Target, a DUF2147 domain-containing protein from Alphaproteobacteria: MTVRGFGAALLLAGACTFSAVQPAAADTSSPGGKWRIYHPQSGQPHMIIEIEEKGGALEGHIVELADGPKDAVCWSCSGENHNKPLAGMKIIWDARQDGQGWSGALLRPATGMVSPAYFELVPGGAALQMTTGRGPLRVTQKWERIE

Starting antibody Fv, with heavy (HC) and light (LC) chains each numbered sequentially: VH: EVQLQQSGPELVQPGASVKISCKTSGYTLTKQWIHWVKQSHGKSLEWIGGINPDDGITSYKQSFKDKATLTVDKSSSTAYMELNSLTSEDSAVYYCATQGFGYWGQGTLVTVSA VL: DILLTQSPAILSVSPGERVSFSCRASQSVLGDLHWFQQRINGSPRLLIEYEYLLASGIPSRFSGSGSGTDFTLTINSVESEDIADYYCQQLLFPPPTFGSGTKLEIK

Folding the sequences together gives this model.
Amino acid sequence: MTVRGFGAALLLAGACTFSAVQPAAADTSSPGGKWRIYHPQSGQPHMIIEIEEKGGALEGHIVELADGPKDAVCWSCSGENHNKPLAGMKIIWDARQDGQGWSGALLRPATGMVSPAYFELVPGGAALQMTTGRGPLRVTQKWERIE
Amino acid sequence: EVQLQQSGPELVQPGASVKISCKTSGYTLTKQWIHWVKQSHGKSLEWIGGINPDDGITSYKQSFKDKATLTVDKSSSTAYMELNSLTSEDSAVYYCATQGFGYWGQGTLVTVSA
Amino acid sequence: DILLTQSPAILSVSPGERVSFSCRASQSVLGDLHWFQQRINGSPRLLIEYEYLLASGIPSRFSGSGSGTDFTLTINSVESEDIADYYCQQLLFPPPTFGSGTKLEIK
């Protein structure tokens, strides 16, 4: 019996077996779903985002902030995002297949800056690697799939 | 290669106004905020406000709303700050900075004297 | 407004020593904590953005860390050119605010 997306389980030997706790079925071959982002240095939870495929491109929005006020806004954003809540804000768009991953735009709500970003599934689909920045300031983060 | 060149020092009388310029080069002044910061002698940095040249939206610290006016001229890639009704407490160095505060102008000393 | 409290006000160290600067925020800033150097008669210079990211052209002896409300800037081996005032900054909640600063003196 093959279980996709299988997490850790406590197993007992013999004729009596525990069923592993099975996560909801997910398409681990796709960046679609919900992802937890951690602060890279502290390892503390930062936010949850949801990625969806629309019209052959990925879009992502903030589902919730793990730290700070739930009514935080992007005061430094341009245009229609100015002073809008971070929760629900689209921060990834136009992410189209590019080799083994996806290339698109990423909004950083704290500064209102938009940068190119590259997304690639880690083998197994439990993590999504995000790379952004330019030249020597490139940074890479791993986001944890939660759905 | 990003540079912010500010106008030179100003010596002004109480009650007057002054307009400080911040000319950018190597920085696209079409979609990114320019911020203004005050530093009084021997004191920390205090944000005055910022302007987004794309849509003209401004944001001011409450204490500067009636003191400072921010504008931008995209054709010359120049941001401006006008300080009105000057008092001796307005004597300071004033900086412009890019969005994210990665690049700063050299500062403009404003001295308000009787 | 978010208060950023820096301590100590003055650090006096010898060249080659490791030094750390402390910044405490009055509430969580979601990792939006940046560090600046200001030499005498100079403009502020961005050192660290987003608590740990080294800005372009900044020597690797500088590093940043932190969590929640407590943040640290570290110089692994102080050099004479590091004589300056150091400020932390948050950008997440308007108005953007700076800490009171820490002066680094070198013997």

All structures and binding effects described here are computed predictions, not measurements.

## Step 1: HC 33

HC Trp33, in CDR-H1, lies against target Ser76 and His82 and hydrogen-bonds to the Ser76 backbone. Swapping Trp33 to Tyr would impair predicted recognition of the target. True?

Prediction: True, recognition is severely impaired, and the starting design remains the parent sequence. The variant cannot be placed reliably on the target. Tyrosine probably cannot reproduce the indole's combination of broad surface and well-placed hydrogen-bond donor.

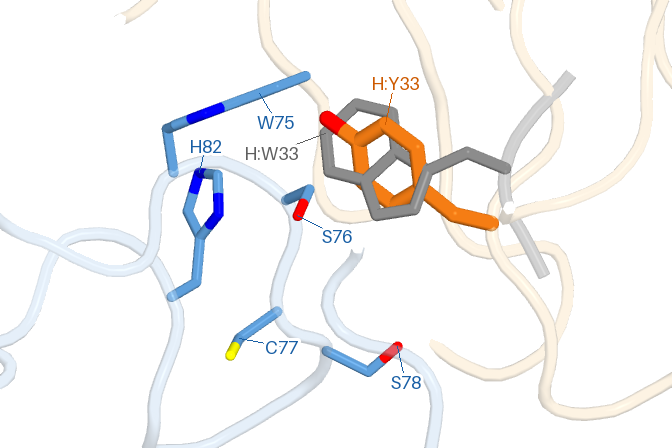
HC Trp33 to Tyr near target Ser76 and His82, with the old side chain gray, the new one orange and target residues blue. Throughout, dashed lines are the polar contacts of just the one model drawn; the text goes by what most predictions agree on, which may be fewer bonds.

## Step 2: HC 102 and LC 53

HC Gly102, in CDR-H3, has no lasting target contact, while LC Leu53, in CDR-L2, touches target Val139. How does a variant with Gly102 to Asp and Leu53 to Glu bind compared with the parent sequence?

Prediction: Much more tightly, and both swaps are kept. HC Asp102 forms a salt bridge with target Arg134. LC Glu53 forms one with target Arg108 while still touching Val139. Acidic groups plausibly suit this arginine-bearing surface, though this step cannot divide the credit.

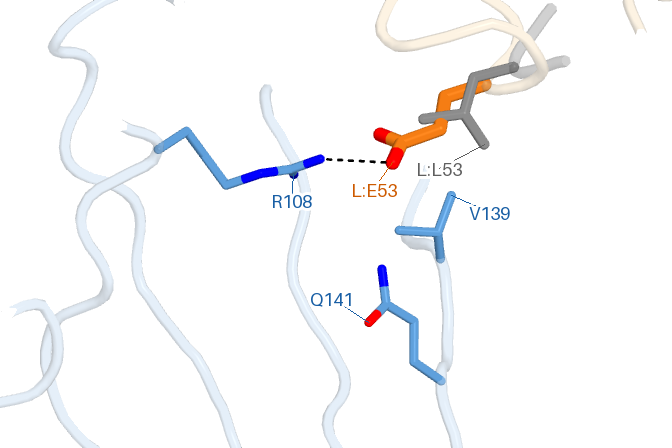
LC Leu53 to Glu, with target Arg108, Val139 and Gln141.

## Step 3: HC 102

HC Asp102 rests against target Arg134 and pairs with its charge. What is the binding outcome of reverting Asp102 to Gly?

Prediction: Essentially unchanged binding, so the parent sequence keeps Asp102. Both that salt bridge and one from LC Glu49 to Arg134 disappear at little cost. This points to LC Glu53 as the main source of the previous gain.

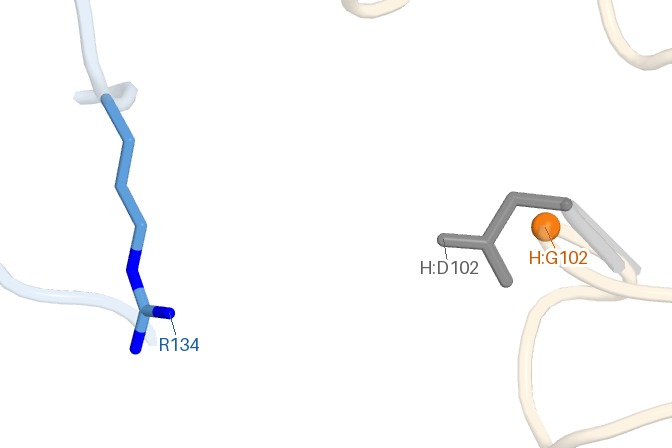
HC Asp102 to Gly, with target Arg134.

## Step 4: LC 92

LC Leu92, in CDR-L3, contacts target Ala110, and its backbone hydrogen-bonds to target Trp75. Would Leu92 to Arg make a stronger or a weaker candidate?

Prediction: Weaker, it seems, and the swap is dropped. The backbone bond survives, but the Ala110 contact is lost. A long, charged side chain is probably a poor substitute for leucine at this nonpolar spot.

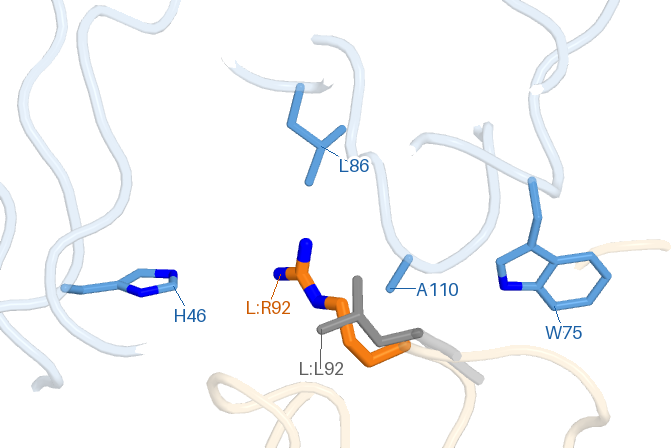
LC Leu92 to Arg, with target Trp75, Leu86 and Ala110.

## Step 5: LC 52 and 92

LC Tyr52, in CDR-L2, lies against target Pro40 and Gln41, while LC Leu92 meets target Trp75 and Ala110. Do Tyr52 to Arg and Leu92 to Trp together weaken or strengthen the association?

Prediction: They weaken it greatly, and neither is kept. No dependable binding arrangement emerges. Losing the ring beside Pro40 or crowding the leucine's site could be responsible, but the effects cannot be separated.

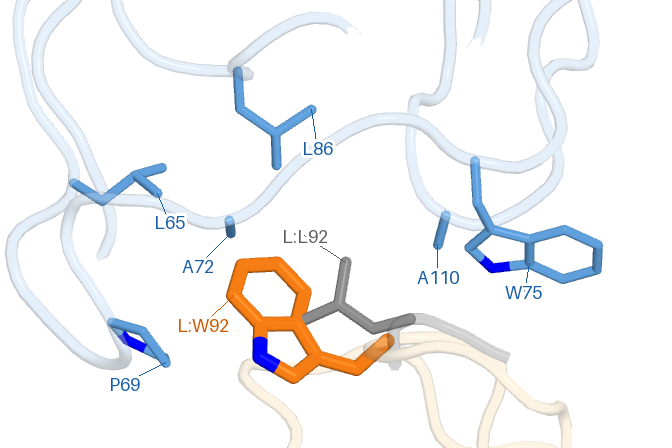
LC Leu92 to Trp, with the variant overlaid on the earlier design's pose near target Pro69, Trp75 and Ala110.

## Step 6: LC 31 and 92

LC Gly31, in CDR-L1, only grazes target His39, and LC Leu92 again contacts target Trp75 and Ala110. Combining Gly31 to Tyr with Leu92 to Ala would impair predicted recognition. True?

Prediction: True, and by a wide margin, so the parent sequence stands. LC Tyr31 reaches target His39 and His46, but Ala92 hardly meets Trp75, and HC Trp47 loses its Trp75 contact too. A looser hold on that tryptophan may outweigh the new contacts, although Tyr31 could itself be disruptive.

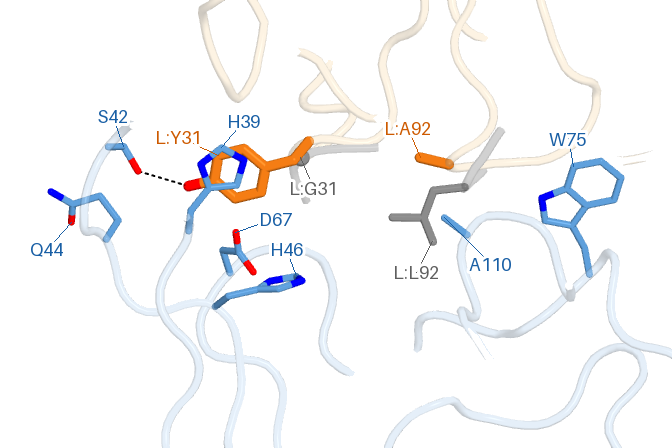
LC Gly31 to Tyr and Leu92 to Ala, with target His39, His46, Trp75 and Ala110.

## Step 7: LC 50

LC Tyr50, in CDR-L2, sits against target Arg108 and Thr111 and hydrogen-bonds to the latter. How does the Tyr50 to Trp variant bind compared with the parent sequence?

Prediction: More weakly, so tyrosine stays. LC Trp50 touches target Arg108 and Gln141 but gives up Thr111, and HC Asp102 no longer rests on target Arg134. Elsewhere, LC Glu49 pairs with Arg108 and the LC Leu30 backbone bonds to target His39. These gains apparently cannot replace the tyrosine's fit against Thr111.

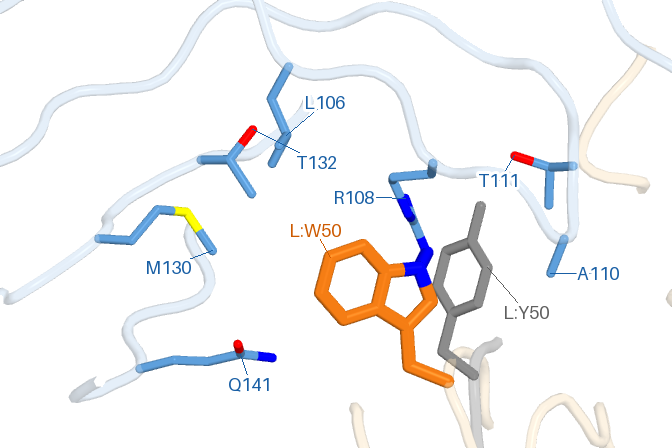
LC Tyr50 to Trp, with target Arg108, Thr111 and Gln141.

## Step 8: HC 32 and 100

HC Gln32, in CDR-H1, contacts target Met113, while HC Gly100, in CDR-H3, brushes target Met113 and Arg134. What is the binding outcome of Gln32 to Trp with Gly100 to Gln?

Prediction: Impaired binding, and both swaps are discarded. HC Trp32 keeps the Met113 contact and Gln100 meets target Thr111 and Met113, but HC Trp33 loses target His82. Added bulk at either position may nudge the heavy chain out of place.

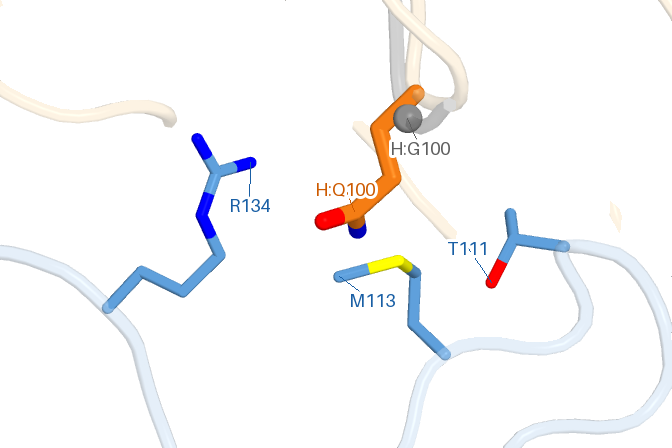
HC Gly100 to Gln, with target Thr111, Met113 and Arg134.

## Step 9: HC 52 and LC 51

HC Asn52, in CDR-H2, hydrogen-bonds to target Ser78, and LC Glu51, in CDR-L2, skims target His39 and Gln41. Would Asn52 to Thr with Glu51 to Tyr make a stronger or a weaker candidate?

Prediction: Neither; it seems equivalent, and the parent sequence is retained. HC Thr52 loses the Ser78 bond, and HC Trp33 no longer rests on target Ser76. Meanwhile LC Tyr51 settles against Gln41, which also bonds to the backbones of LC Gly64 and Gly66. Gains and losses may cancel.

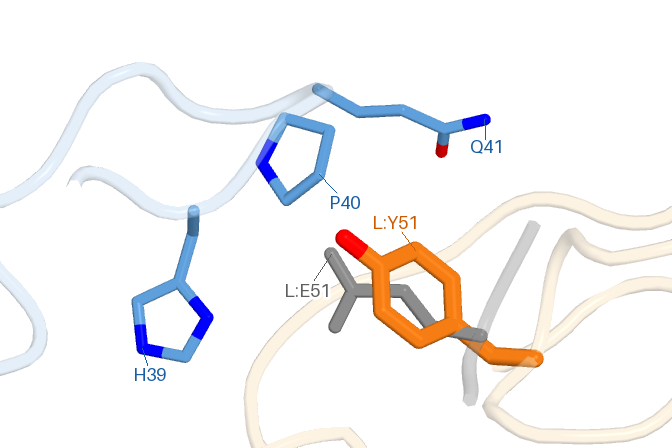
LC Glu51 to Tyr, with target His39, Pro40 and Gln41.

## Step 10: HC 100 and LC 94

HC Gly100 lies at the edge of target Met113 and Arg134, while LC Pro94, in CDR-L3, presses on target Trp75. Do Gly100 to Tyr and Pro94 to Leu weaken or strengthen the association?

Prediction: They weaken it and are not carried forward. LC Leu94 still meets Trp75. HC Tyr100 spreads across target Thr111, Met113 and Arg134, but neighbouring HC Gln99 loses Met113. Together with step 8, this suggests that HC 100 is best left small, though neither step changes it alone.

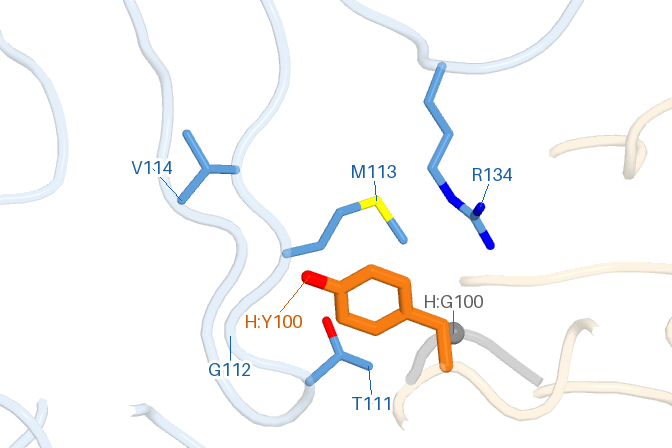
HC Gly100 to Tyr, with target Thr111, Met113 and Arg134.

## Step 11: LC 30 and 94

LC Leu30, in CDR-L1, contacts target Asp67 and Gly68, and LC Pro94 contacts target Trp75. Combining Leu30 to Gly with Pro94 to Asn would impair predicted recognition. True?

Prediction: Not true; recognition improves, and both swaps join the parent sequence. LC Asn94 keeps the Trp75 contact, while Gly30 only brushes target His39 and Asp67. LC Glu51 now lies against His39 and hydrogen-bonds to it, and LC Ser56 reaches target Leu137. Removing the leucine may let the light chain settle better, but either swap could contribute.

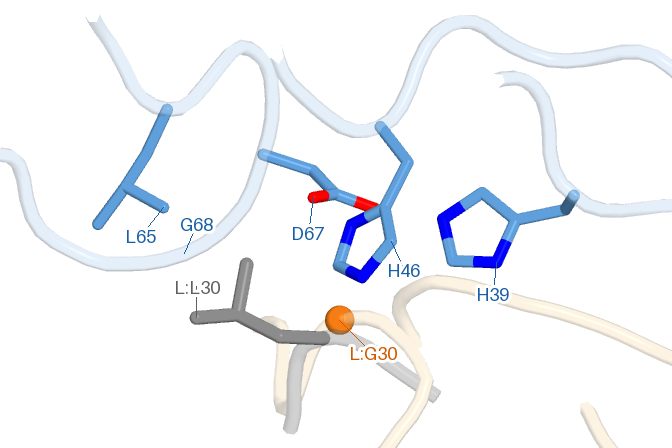
LC Leu30 to Gly, with target His39, Asp67 and Gly68.

## Step 12: LC 91

LC Leu91, in CDR-L3, hydrogen-bonds through its backbone to target Trp75. How does the Leu91 to Pro variant bind compared with the parent sequence?

Prediction: More tightly, and the swap is adopted. LC Pro91 keeps that bond and nestles against target Ala110 and Thr111. LC Leu92 regains its Trp75 bond and Ala110 contact, and LC Glu53 bonds to target Gln141. HC Asp55 loses its bond to the target Gly79 backbone, and LC Ser56 leaves target Leu137. Proline's rigid ring probably holds the loop in a shape that suits this surface.

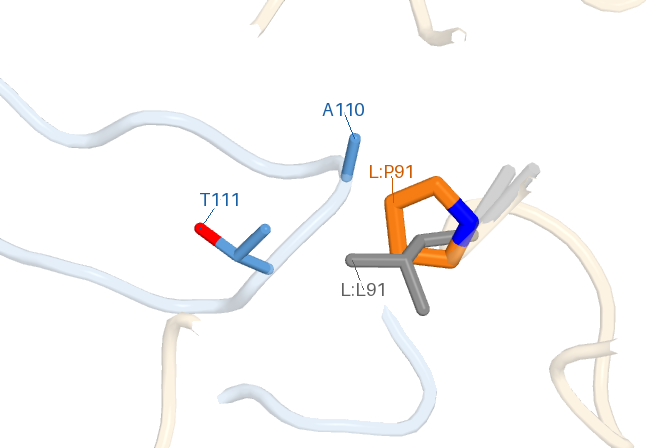
LC Leu91 to Pro, with target Ala110 and Thr111.

## Step 13: HC 31 and LC 50

HC Lys31, in CDR-H1, now only grazes target Ser78, while LC Tyr50 contacts target Arg108 and bonds to Thr111. What is the binding outcome of Lys31 to Arg with Tyr50 to Pro?

Prediction: Impaired binding, so the parent sequence stands. HC Arg31 stays peripheral, whereas LC Pro50 loses Arg108 and scarcely reaches Thr111. Light-chain contacts around target Pro40 and Gln41 reshuffle, and LC Ser28 loses its bond to the target Gly68 backbone. Given step 7, the missing tyrosine is the likelier cause.

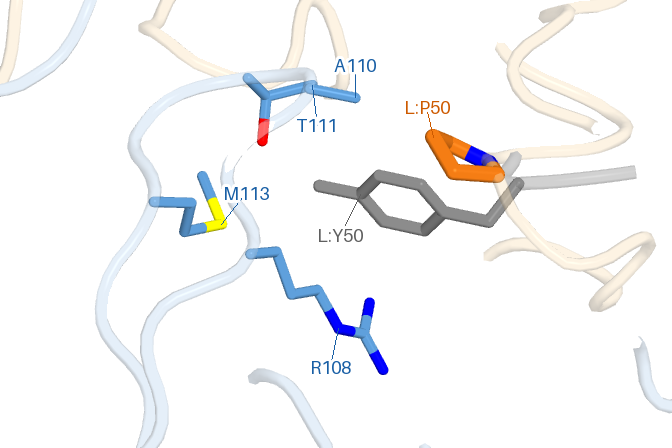
LC Tyr50 to Pro, with target Arg108 and Thr111.

## Step 14: LC 52 and 94

LC Tyr52 rests on target Pro40, and LC Asn94 on target Trp75. Would Tyr52 to Trp with Asn94 to Trp make a stronger or a weaker candidate?

Prediction: Neither; it seems about equal, and the swaps are not kept. Both contacts persist, and LC Trp52 also reaches target Gln141. These positions appear to have room for larger rings without benefiting from them.

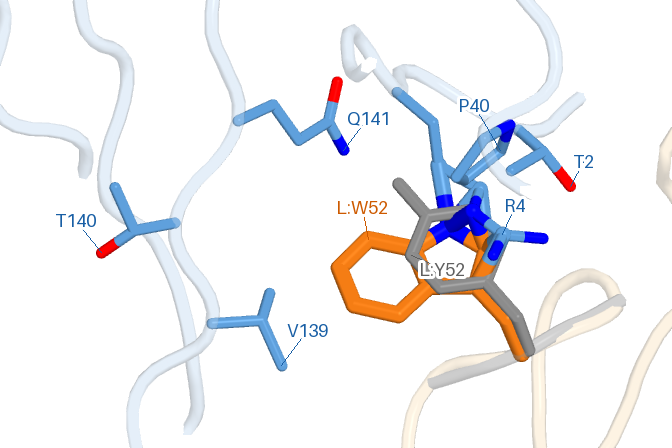
LC Tyr52 to Trp, with target Pro40 and Gln141.

## Step 15: HC 57

HC Ile57, in CDR-H2, leans on target His82. Does Ile57 to Trp weaken or strengthen the association?

Prediction: It does neither, and isoleucine stays. HC Trp57 touches the same histidine without finding a new partner, so its extra surface probably goes unused.

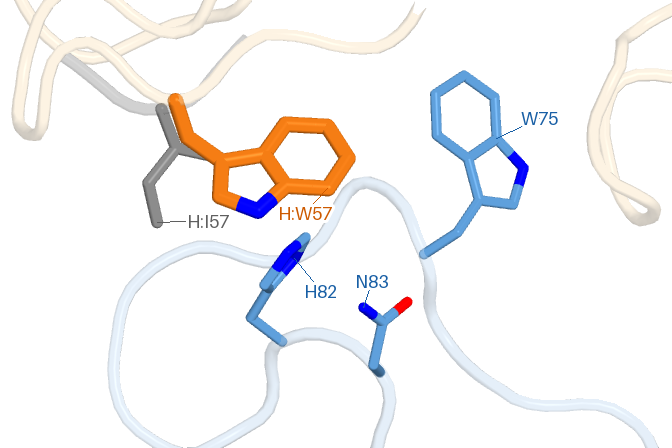
HC Ile57 to Trp, with target Trp75, His82 and Asn83.

## What the target wants

The best design comes from step 12 and is predicted to bind far better than the start. It carries HC Gly102 to Asp, plus LC Leu30 to Gly, Leu53 to Glu, Leu91 to Pro and Pro94 to Asn.

Final sequence: VH: EVQLQQSGPELVQPGASVKISCKTSGYTLTKQWIHWVKQSHGKSLEWIGGINPDDGITSYKQSFKDKATLTVDKSSSTAYMELNSLTSEDSAVYYCATQGFDYWGQGTLVTVSA VL: DILLTQSPAILSVSPGERVSFSCRASQSVGGDLHWFQQRINGSPRLLIEYEYELASGIPSRFSGSGSGTDFTLTINSVESEDIADYYCQQPLFNPPTFGSGTKLEIK

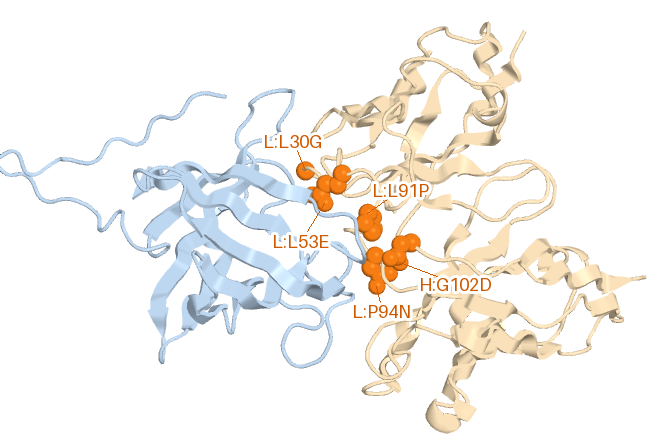
The final complex, with the target pale blue, the binder pale orange and side chains that differ from the start as orange spheres.

The predictions favor enclosing target Trp75 with HC His35, Trp47 and Ser59 and the CDR-L3 loop. In that loop, they favor a rigid proline at LC 91 and a medium-sized nonpolar leucine at LC 92, both against target Ala110. They also favor tryptophan at HC 33 for target Ser76 and His82, tyrosine at LC 50 for target Arg108 and Thr111, and glutamate at LC 53 for Arg108. HC Gln99, never varied, bonds to the nearby target backbone.

LC Gly30 and Asn94 are favored as a pair. The salt bridges to target Arg134 appear dispensable, and tryptophan at HC 57, or at LC 52 and 94 together, adds little. The predictions argue against replacing HC Trp33, LC Tyr50 or LC Leu92 and, more tentatively, against bulk at HC 100, where new contacts come with the loss of established ones.